Designing a nanobody against a DUF4357 protein

The surface this nanobody covers combines strands, loops and stretches of helix, with charged side chains lying close to nonpolar ones. It belongs to a DUF4357 domain-containing protein from Micrococcaceae, and the sequence shown may be one domain of that protein.

Target: MNESSPAKGTTYYFRHRSCEMEGRLVGEQMLVAARSSARAAARPGAPETILSRRDRLISDGVAEVLGDRFVLKQDHIFTGPGLAVDLMNGGHVREPLKLWRDADGTSLHDIRTNE

Starting nanobody: QVQLVETGGGLVQAGGSLRLSCAASGNNFILDLMGWYRQAPGKQRELVAAIDIDGDINYADSVQGRFTISRDNAKNAVYLQMNSLTPEDTAVYFCNAIYIKYGTYSDVYEYWGQGTQVTVSS

The two are predicted to dock like this:
């Protein structure tokens, strides 16, 4: 099967705790938009993999810390919507697909379970 | 024009192993994501594993612990080591890659290989 899957074009929003993110699905991945932000401080007990990934995004110029915010300076693709949340939140979030919602309030979880 | 070529498929007995390889050609840029999807007859195509430039990985639950994805950015190549195979792993495996042209409005380019058959018997 040799076809490009069209981007759905649907924008999803994640607004939970202090995370304010906007993204588009690309297949099973999430392209998170520039200016998406969260708390600069990772959550207590955050896995080292999350901490090191945040550091790499900063050192690569993809993200920056502005005051108490961790901010994407450019769009960035994450390997999945859940991984995007874990990295941006600075720690695990339970059932993150229920918290990614389109403009009508429909979650990614609802869309995938009602398919 | 980017082309993805898979190798390493075949027939293997249950409990066995296979290693899939995929190389990209026709591009002068590093792919943002590379990965593997699979499709069994009569089923929807599903993610197996994906890996980004920095080595962050997403595995499907059904393969976690048995399959290992890796990539070689210099060769524009991605690999899938499949261990402890079961008949339920039988499918056509497709190499997938994503390139993002970042900007005010990022453009997304997605590429697919033609697929390689993996068959796990008994």

The structures and outcomes here are all computed, so a model of the complex decides each verdict and no assay does. Residues are numbered sequentially along each chain, without an antibody numbering scheme. Every mutation is in the binder and is judged against the current lead, which at first is the starting nanobody.

Design 1. Suppose N58V were introduced into CDR2. What would happen to binding? Prediction: probably little change at all. The binder's N58 hydrogen-bonds to the backbone of target T79 and packs against T79 and L83. Valine keeps only the T79 packing, while binder I98 picks up target Q29. The hydrogen bond seems dispensable, but the swap offers no advantage and the lead stays.

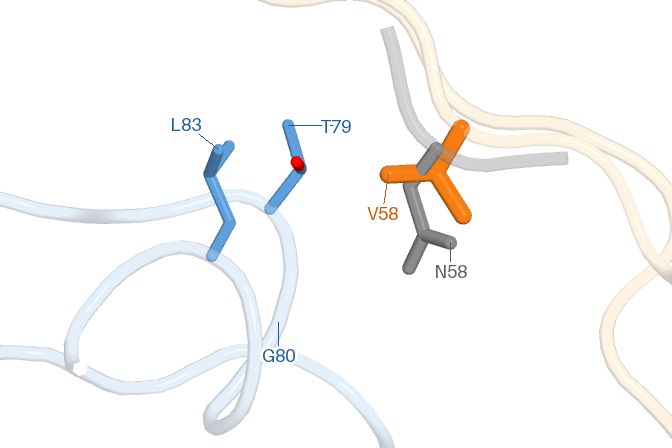
N58V near target T79, G80 and L83, with the old side chain gray, the new one orange and target residues blue. Throughout, dashed lines are the polar contacts of just the one model drawn; the text counts only contacts that most of the models share.

Design 2. Hypothetically, would S106R in CDR3 make the binder worse or better? Prediction: much worse. Serine rests against target D75 and hydrogen-bonds to it, while its backbone bonds to target R24. With arginine, the model cannot place the binder reliably. A positive charge might seem to suit D75, but this long side chain may fit poorly, and it would also sit near the positive R24.

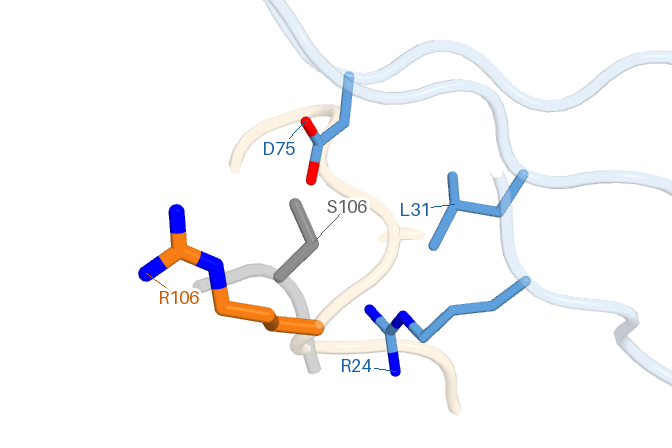
S106R laid onto the earlier design's pose, with target R24, L31 and D75.

Design 3. Is binding preserved in the E110D variant? Prediction: no, it is reduced. This CDR3 glutamate has no steady contact with the target, yet shortening it by one carbon leaves the docking uncertain. The contacts do not explain the loss.

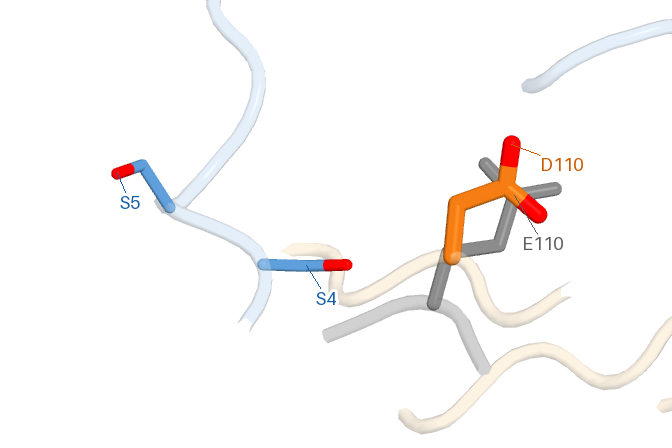
E110D with target S4 and S5.

Design 4. Suppose I100L/V108Y were introduced into CDR3. What would happen? Prediction: binding would probably weaken sharply. The binder's I100 packs against target I77, and its V108 against target V26. After the swap, no dependable arrangement emerges. Leucine moves a branch point and tyrosine adds bulk, so either could spoil these nonpolar contacts, and the pair cannot tell us which.

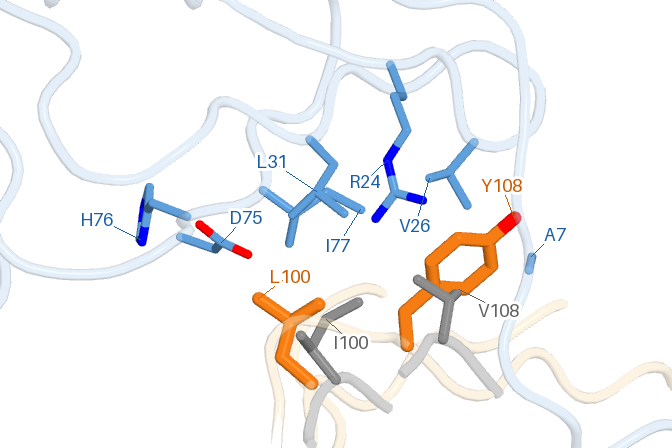
I100L/V108Y with target A7, R24, V26, L31, D75, H76 and I77.

Design 5. Would I100T/S106Y make the binder worse or better? Prediction: far worse. The model again fails to settle on a complex. Threonine brings a polar group to the contact with target I77, and tyrosine puts a large ring where serine bonds to target D75. Either change, or both, could be responsible.

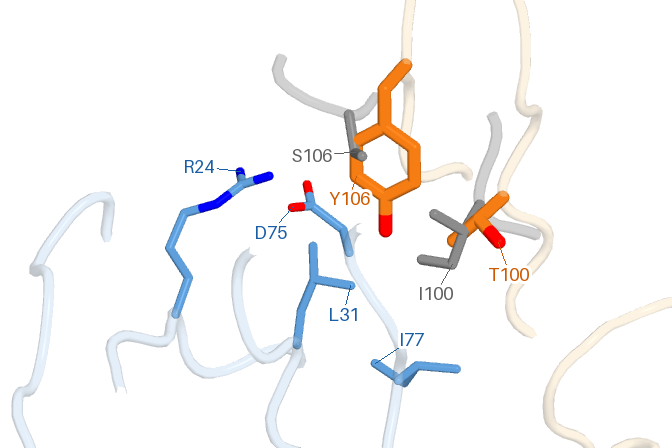
I100T/S106Y superimposed on the earlier design's pose, with target R24, L31, D75 and I77.

Design 6. Is binding preserved in D32E/Y102R, which alters CDR1 and CDR3? Prediction: preserved and improved. Binder position 32 only grazes target I77, before and after. Y102 lies against target D75, whereas R102 packs on Q74 and hydrogen-bonds to the D75 backbone. Elsewhere, binder E110 gains contact with target V26 as I98 loses it, and binder D56 loses its salt bridge to target R53. The new hydrogen bond is a plausible source of the gain, though neither mutation is tested alone. Both pass into the new lead.

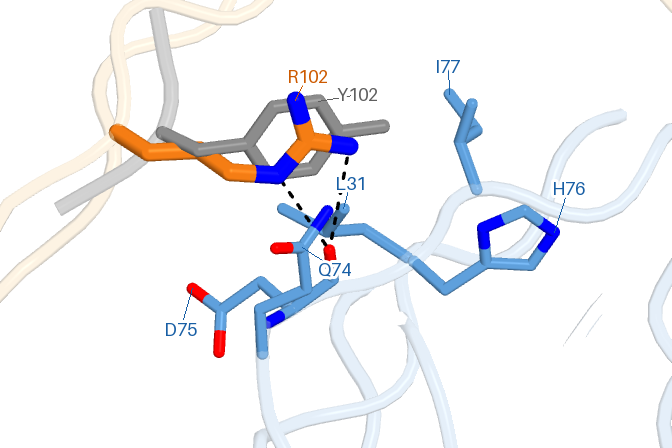
Y102R with target L31, Q74, D75, H76 and I77.

Design 7. Suppose D54E were introduced into CDR2. What would happen? Prediction: probably very little. In the current lead, D54 forms salt bridges with target R53 and R56 and packs against R56, but it also lies near the negative target D60. Glutamate loses the favorable contacts and stays near D60. The contacts do not show why this costs so little, and the lead keeps aspartate.

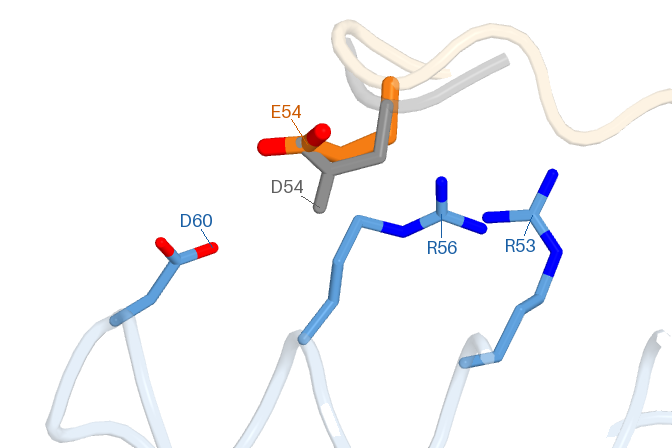
D54E with target R53, R56 and D60.

Design 8. Would S106A make the binder worse or better? Prediction: much worse. Alanine removes only the hydroxyl that bonds to target D75, yet the binder no longer docks convincingly. Crowding cannot explain a loss from a smaller side chain, which suggests that the hydroxyl itself matters.

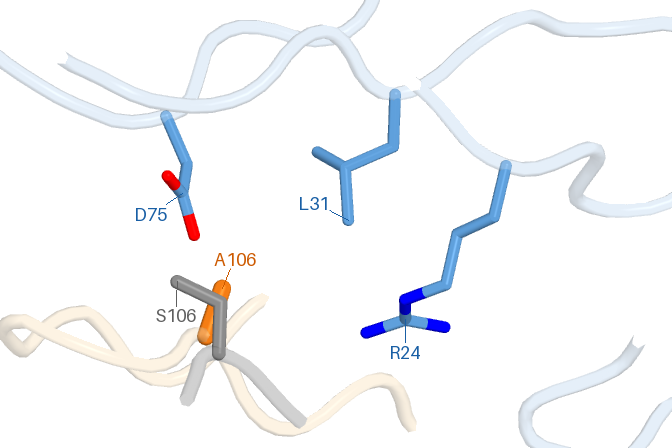
S106A with target R24, L31 and D75.

Design 9. Is binding preserved with S106D? Prediction: no, it is greatly reduced. The modelled complex becomes unreliable. Aspartate is small and polar, but it cannot normally donate serine's hydrogen bond to target D75, and the two negative charges would probably repel.

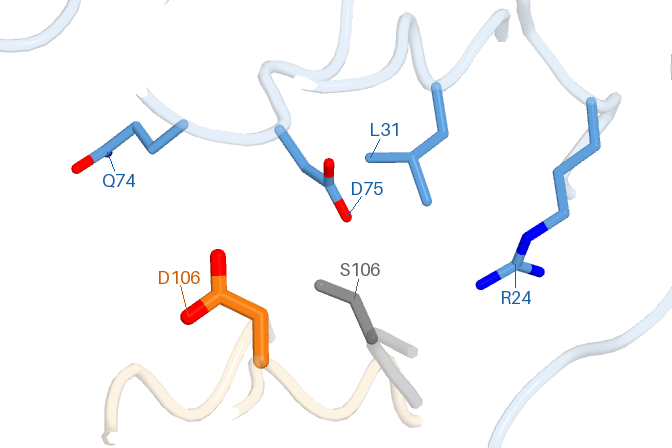
S106D with target R24, L31, Q74 and D75.

Design 10. Suppose Y111S were introduced at the end of CDR3. What would happen? Prediction: binding would probably fall steeply. The tyrosine makes no consistent target contact, yet with serine the binder's placement is in doubt. The ring may support the shape of CDR3, something the interface contacts cannot confirm.

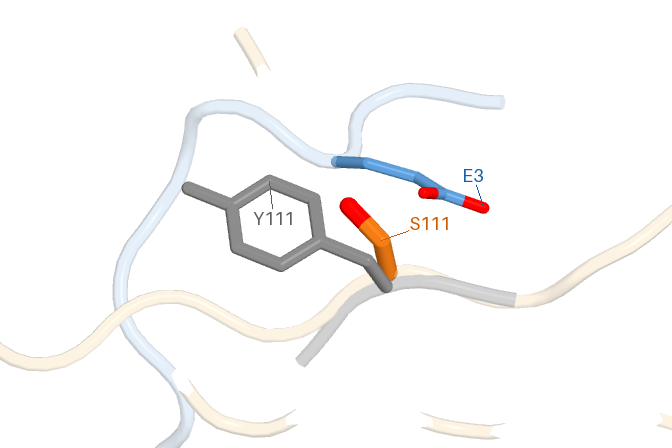
Y111S overlaid on the earlier design's pose, with target E3.

Design 11. Would I100V make the binder worse or better? Prediction: better. Isoleucine packs against target I77, and valine reaches both I77 and L31. Binder D56 also recovers its salt bridge with target R53. Valine keeps the branched, nonpolar shape with one carbon fewer, which may let CDR3 settle more closely onto the strands. I100V joins the lead.

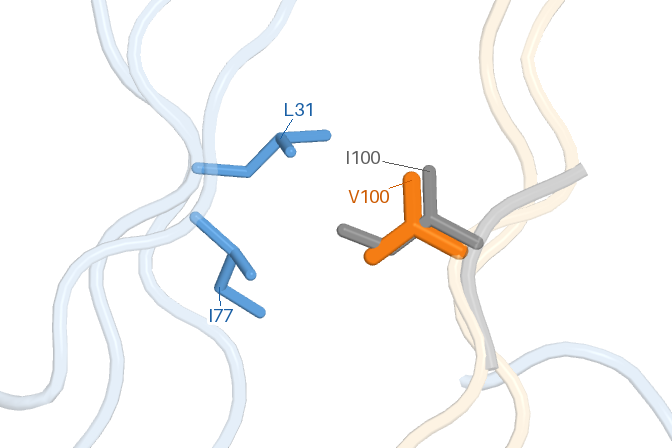
I100V with target L31 and I77.

Design 12. Is binding preserved with I57T in CDR2? Prediction: yes, essentially preserved. Isoleucine only brushes target T79 and L83, and threonine is just as marginal, adding a faint contact with target R53. A position this peripheral seems to accept either polarity. The lead is unchanged.

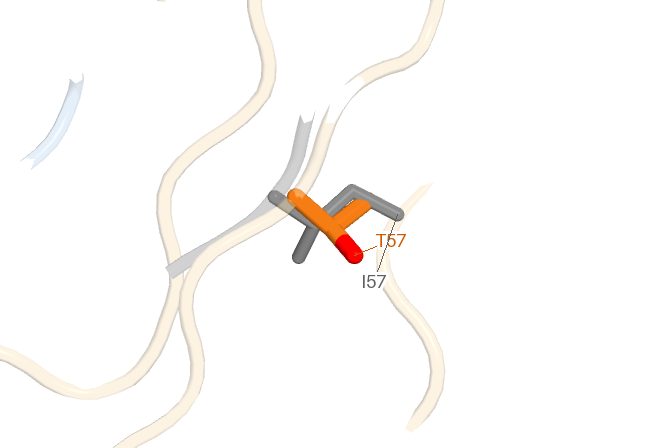
I57T, with no target residue close enough to be drawn.

Design 13. Suppose D107E/E110T were introduced into CDR3. What would happen? Prediction: binding would likely improve. Binder position 107 packs against target P6 with either acid. E110, which by now rests on target A7 and V26, becomes a threonine that hardly reaches V26. These contacts do not account for the gain, and neither mutation can be credited separately. Both are carried forward.

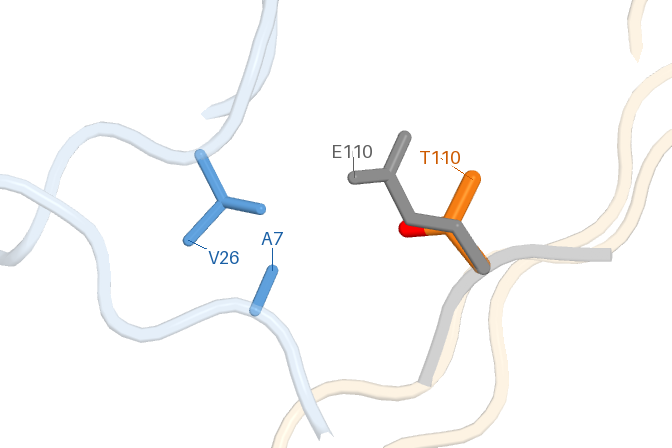
E110T with target A7 and V26.

Design 14. Would Y111S make this newer lead worse or better? Prediction: far worse. The binder's Y111 now packs against target N2, and serine once more leaves the model without a trustworthy complex. Since design 10 suffers without any such contact to lose, a role in supporting the loop fits both results better than the N2 contact alone.

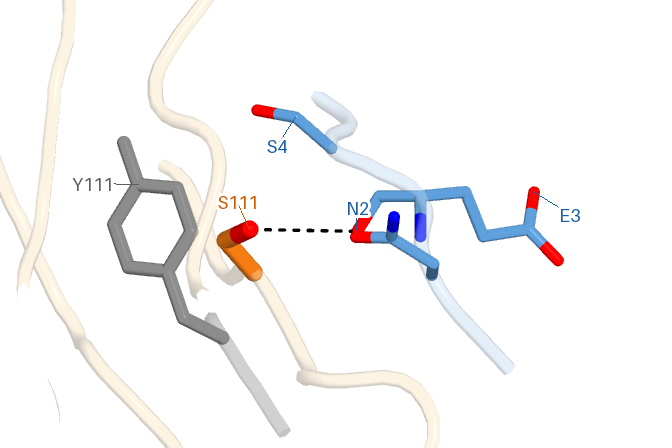
Y111S with target N2, E3 and S4.

Design 15. Is binding preserved with L33I in CDR1? Prediction: preserved and improved. Leucine and isoleucine both pack against target Q29, I77 and T79, so the partners alone do not explain the difference. Isoleucine branches nearer the backbone and may fit that patch more snugly. This design becomes the current lead.

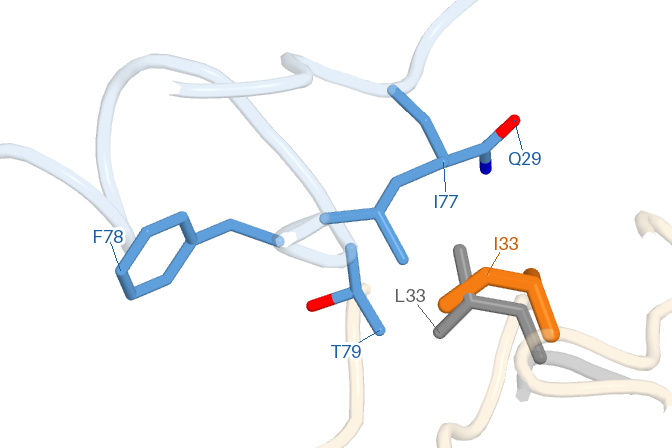
L33I with target Q29, I77, F78 and T79.

Design 16. Suppose R102K were introduced into CDR3. What would happen? Prediction: binding would probably weaken. Lysine keeps the hydrogen bond to the backbone of target D75, but packs on D75 in place of Q74. Binder I98 gains target V26 and binder Y105 bonds to the backbone of target A7, while binder Y109 loses target S5. Charge and the D75 bond are apparently not enough, and arginine's broad, flat tip may suit Q74 better. The lead keeps R102.

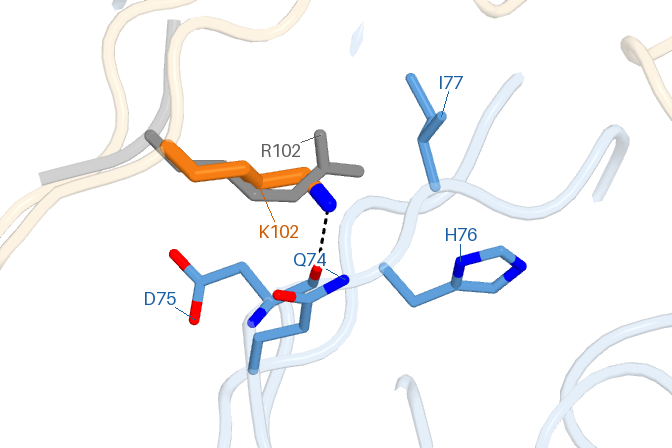
R102K with target Q74, D75, H76 and I77.

Design 17. Would S106L make the binder worse or better? Prediction: worse. Leucine still packs against target D75, but the hydrogen bonds to D75 and R24 disappear. Binder Y105 also loses its packing and hydrogen bond with target R24, and binder V100 loses target L31. The drop is milder than for the other replacements of S106, though those are made on earlier leads. All are consistent with a need for serine's small, hydrogen-bonding side chain, and the lead retains it.

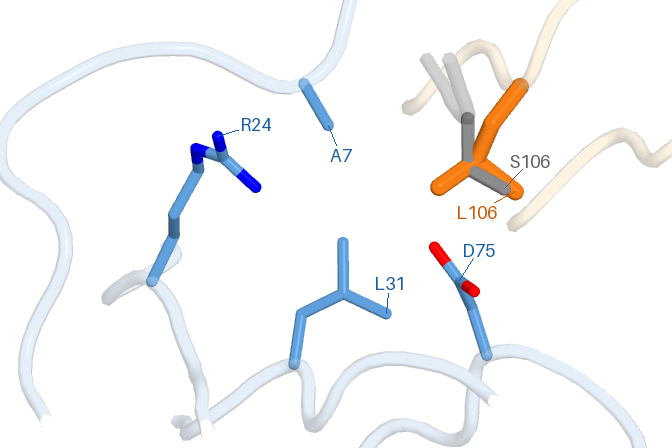
S106L with target A7, R24, L31 and D75.

The best design overall is design 15, which carries D32E/L33I/I100V/Y102R/D107E/E110T. It is predicted to bind far better than the starting nanobody, and its interface is modelled with confidence.

Final nanobody: QVQLVETGGGLVQAGGSLRLSCAASGNNFILEIMGWYRQAPGKQRELVAAIDIDGDINYADSVQGRFTISRDNAKNAVYLQMNSLTPEDTAVYFCNAIYVKRGTYSEVYTYWGQGTQVTVSS

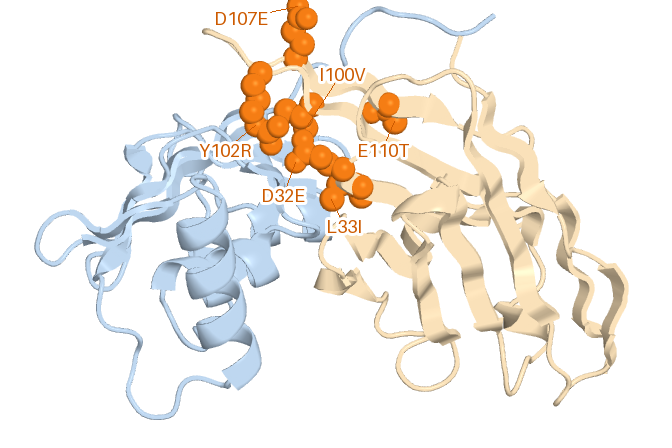
The whole final complex, with the target pale blue, the binder pale orange and the side chains that differ from the start as orange spheres.

What does this target want from a binder? The predictions favor compact, branched, nonpolar side chains against its strands, with binder I33 on target Q29, I77 and T79, and binder V100 on L31 and I77. They also favor precise polar contacts around target D75. Serine at binder position 106 outperforms every replacement tried, and arginine at 102 is preferred to lysine.

Other contacts complete the final model, although their side-chain preferences are less well tested. Binder Y105 holds target R24, V108 packs on V26 and pairs its backbone with A7, and E107 and Y109 cover the target's S4 to P6 loop. The CDR2 aspartates face target R53 and R56, and framework Y37 and L47 rest on target E28. Binder positions 54, 57 and 58 each tolerate the one substitution tried.

The predictions argue against replacing binder S106, reducing Y111 to serine, or introducing E110D or the I100L/V108Y pair. Even a CDR3 residue with no steady target contact can matter to the computed binding, so its position alone does not make it safe to change.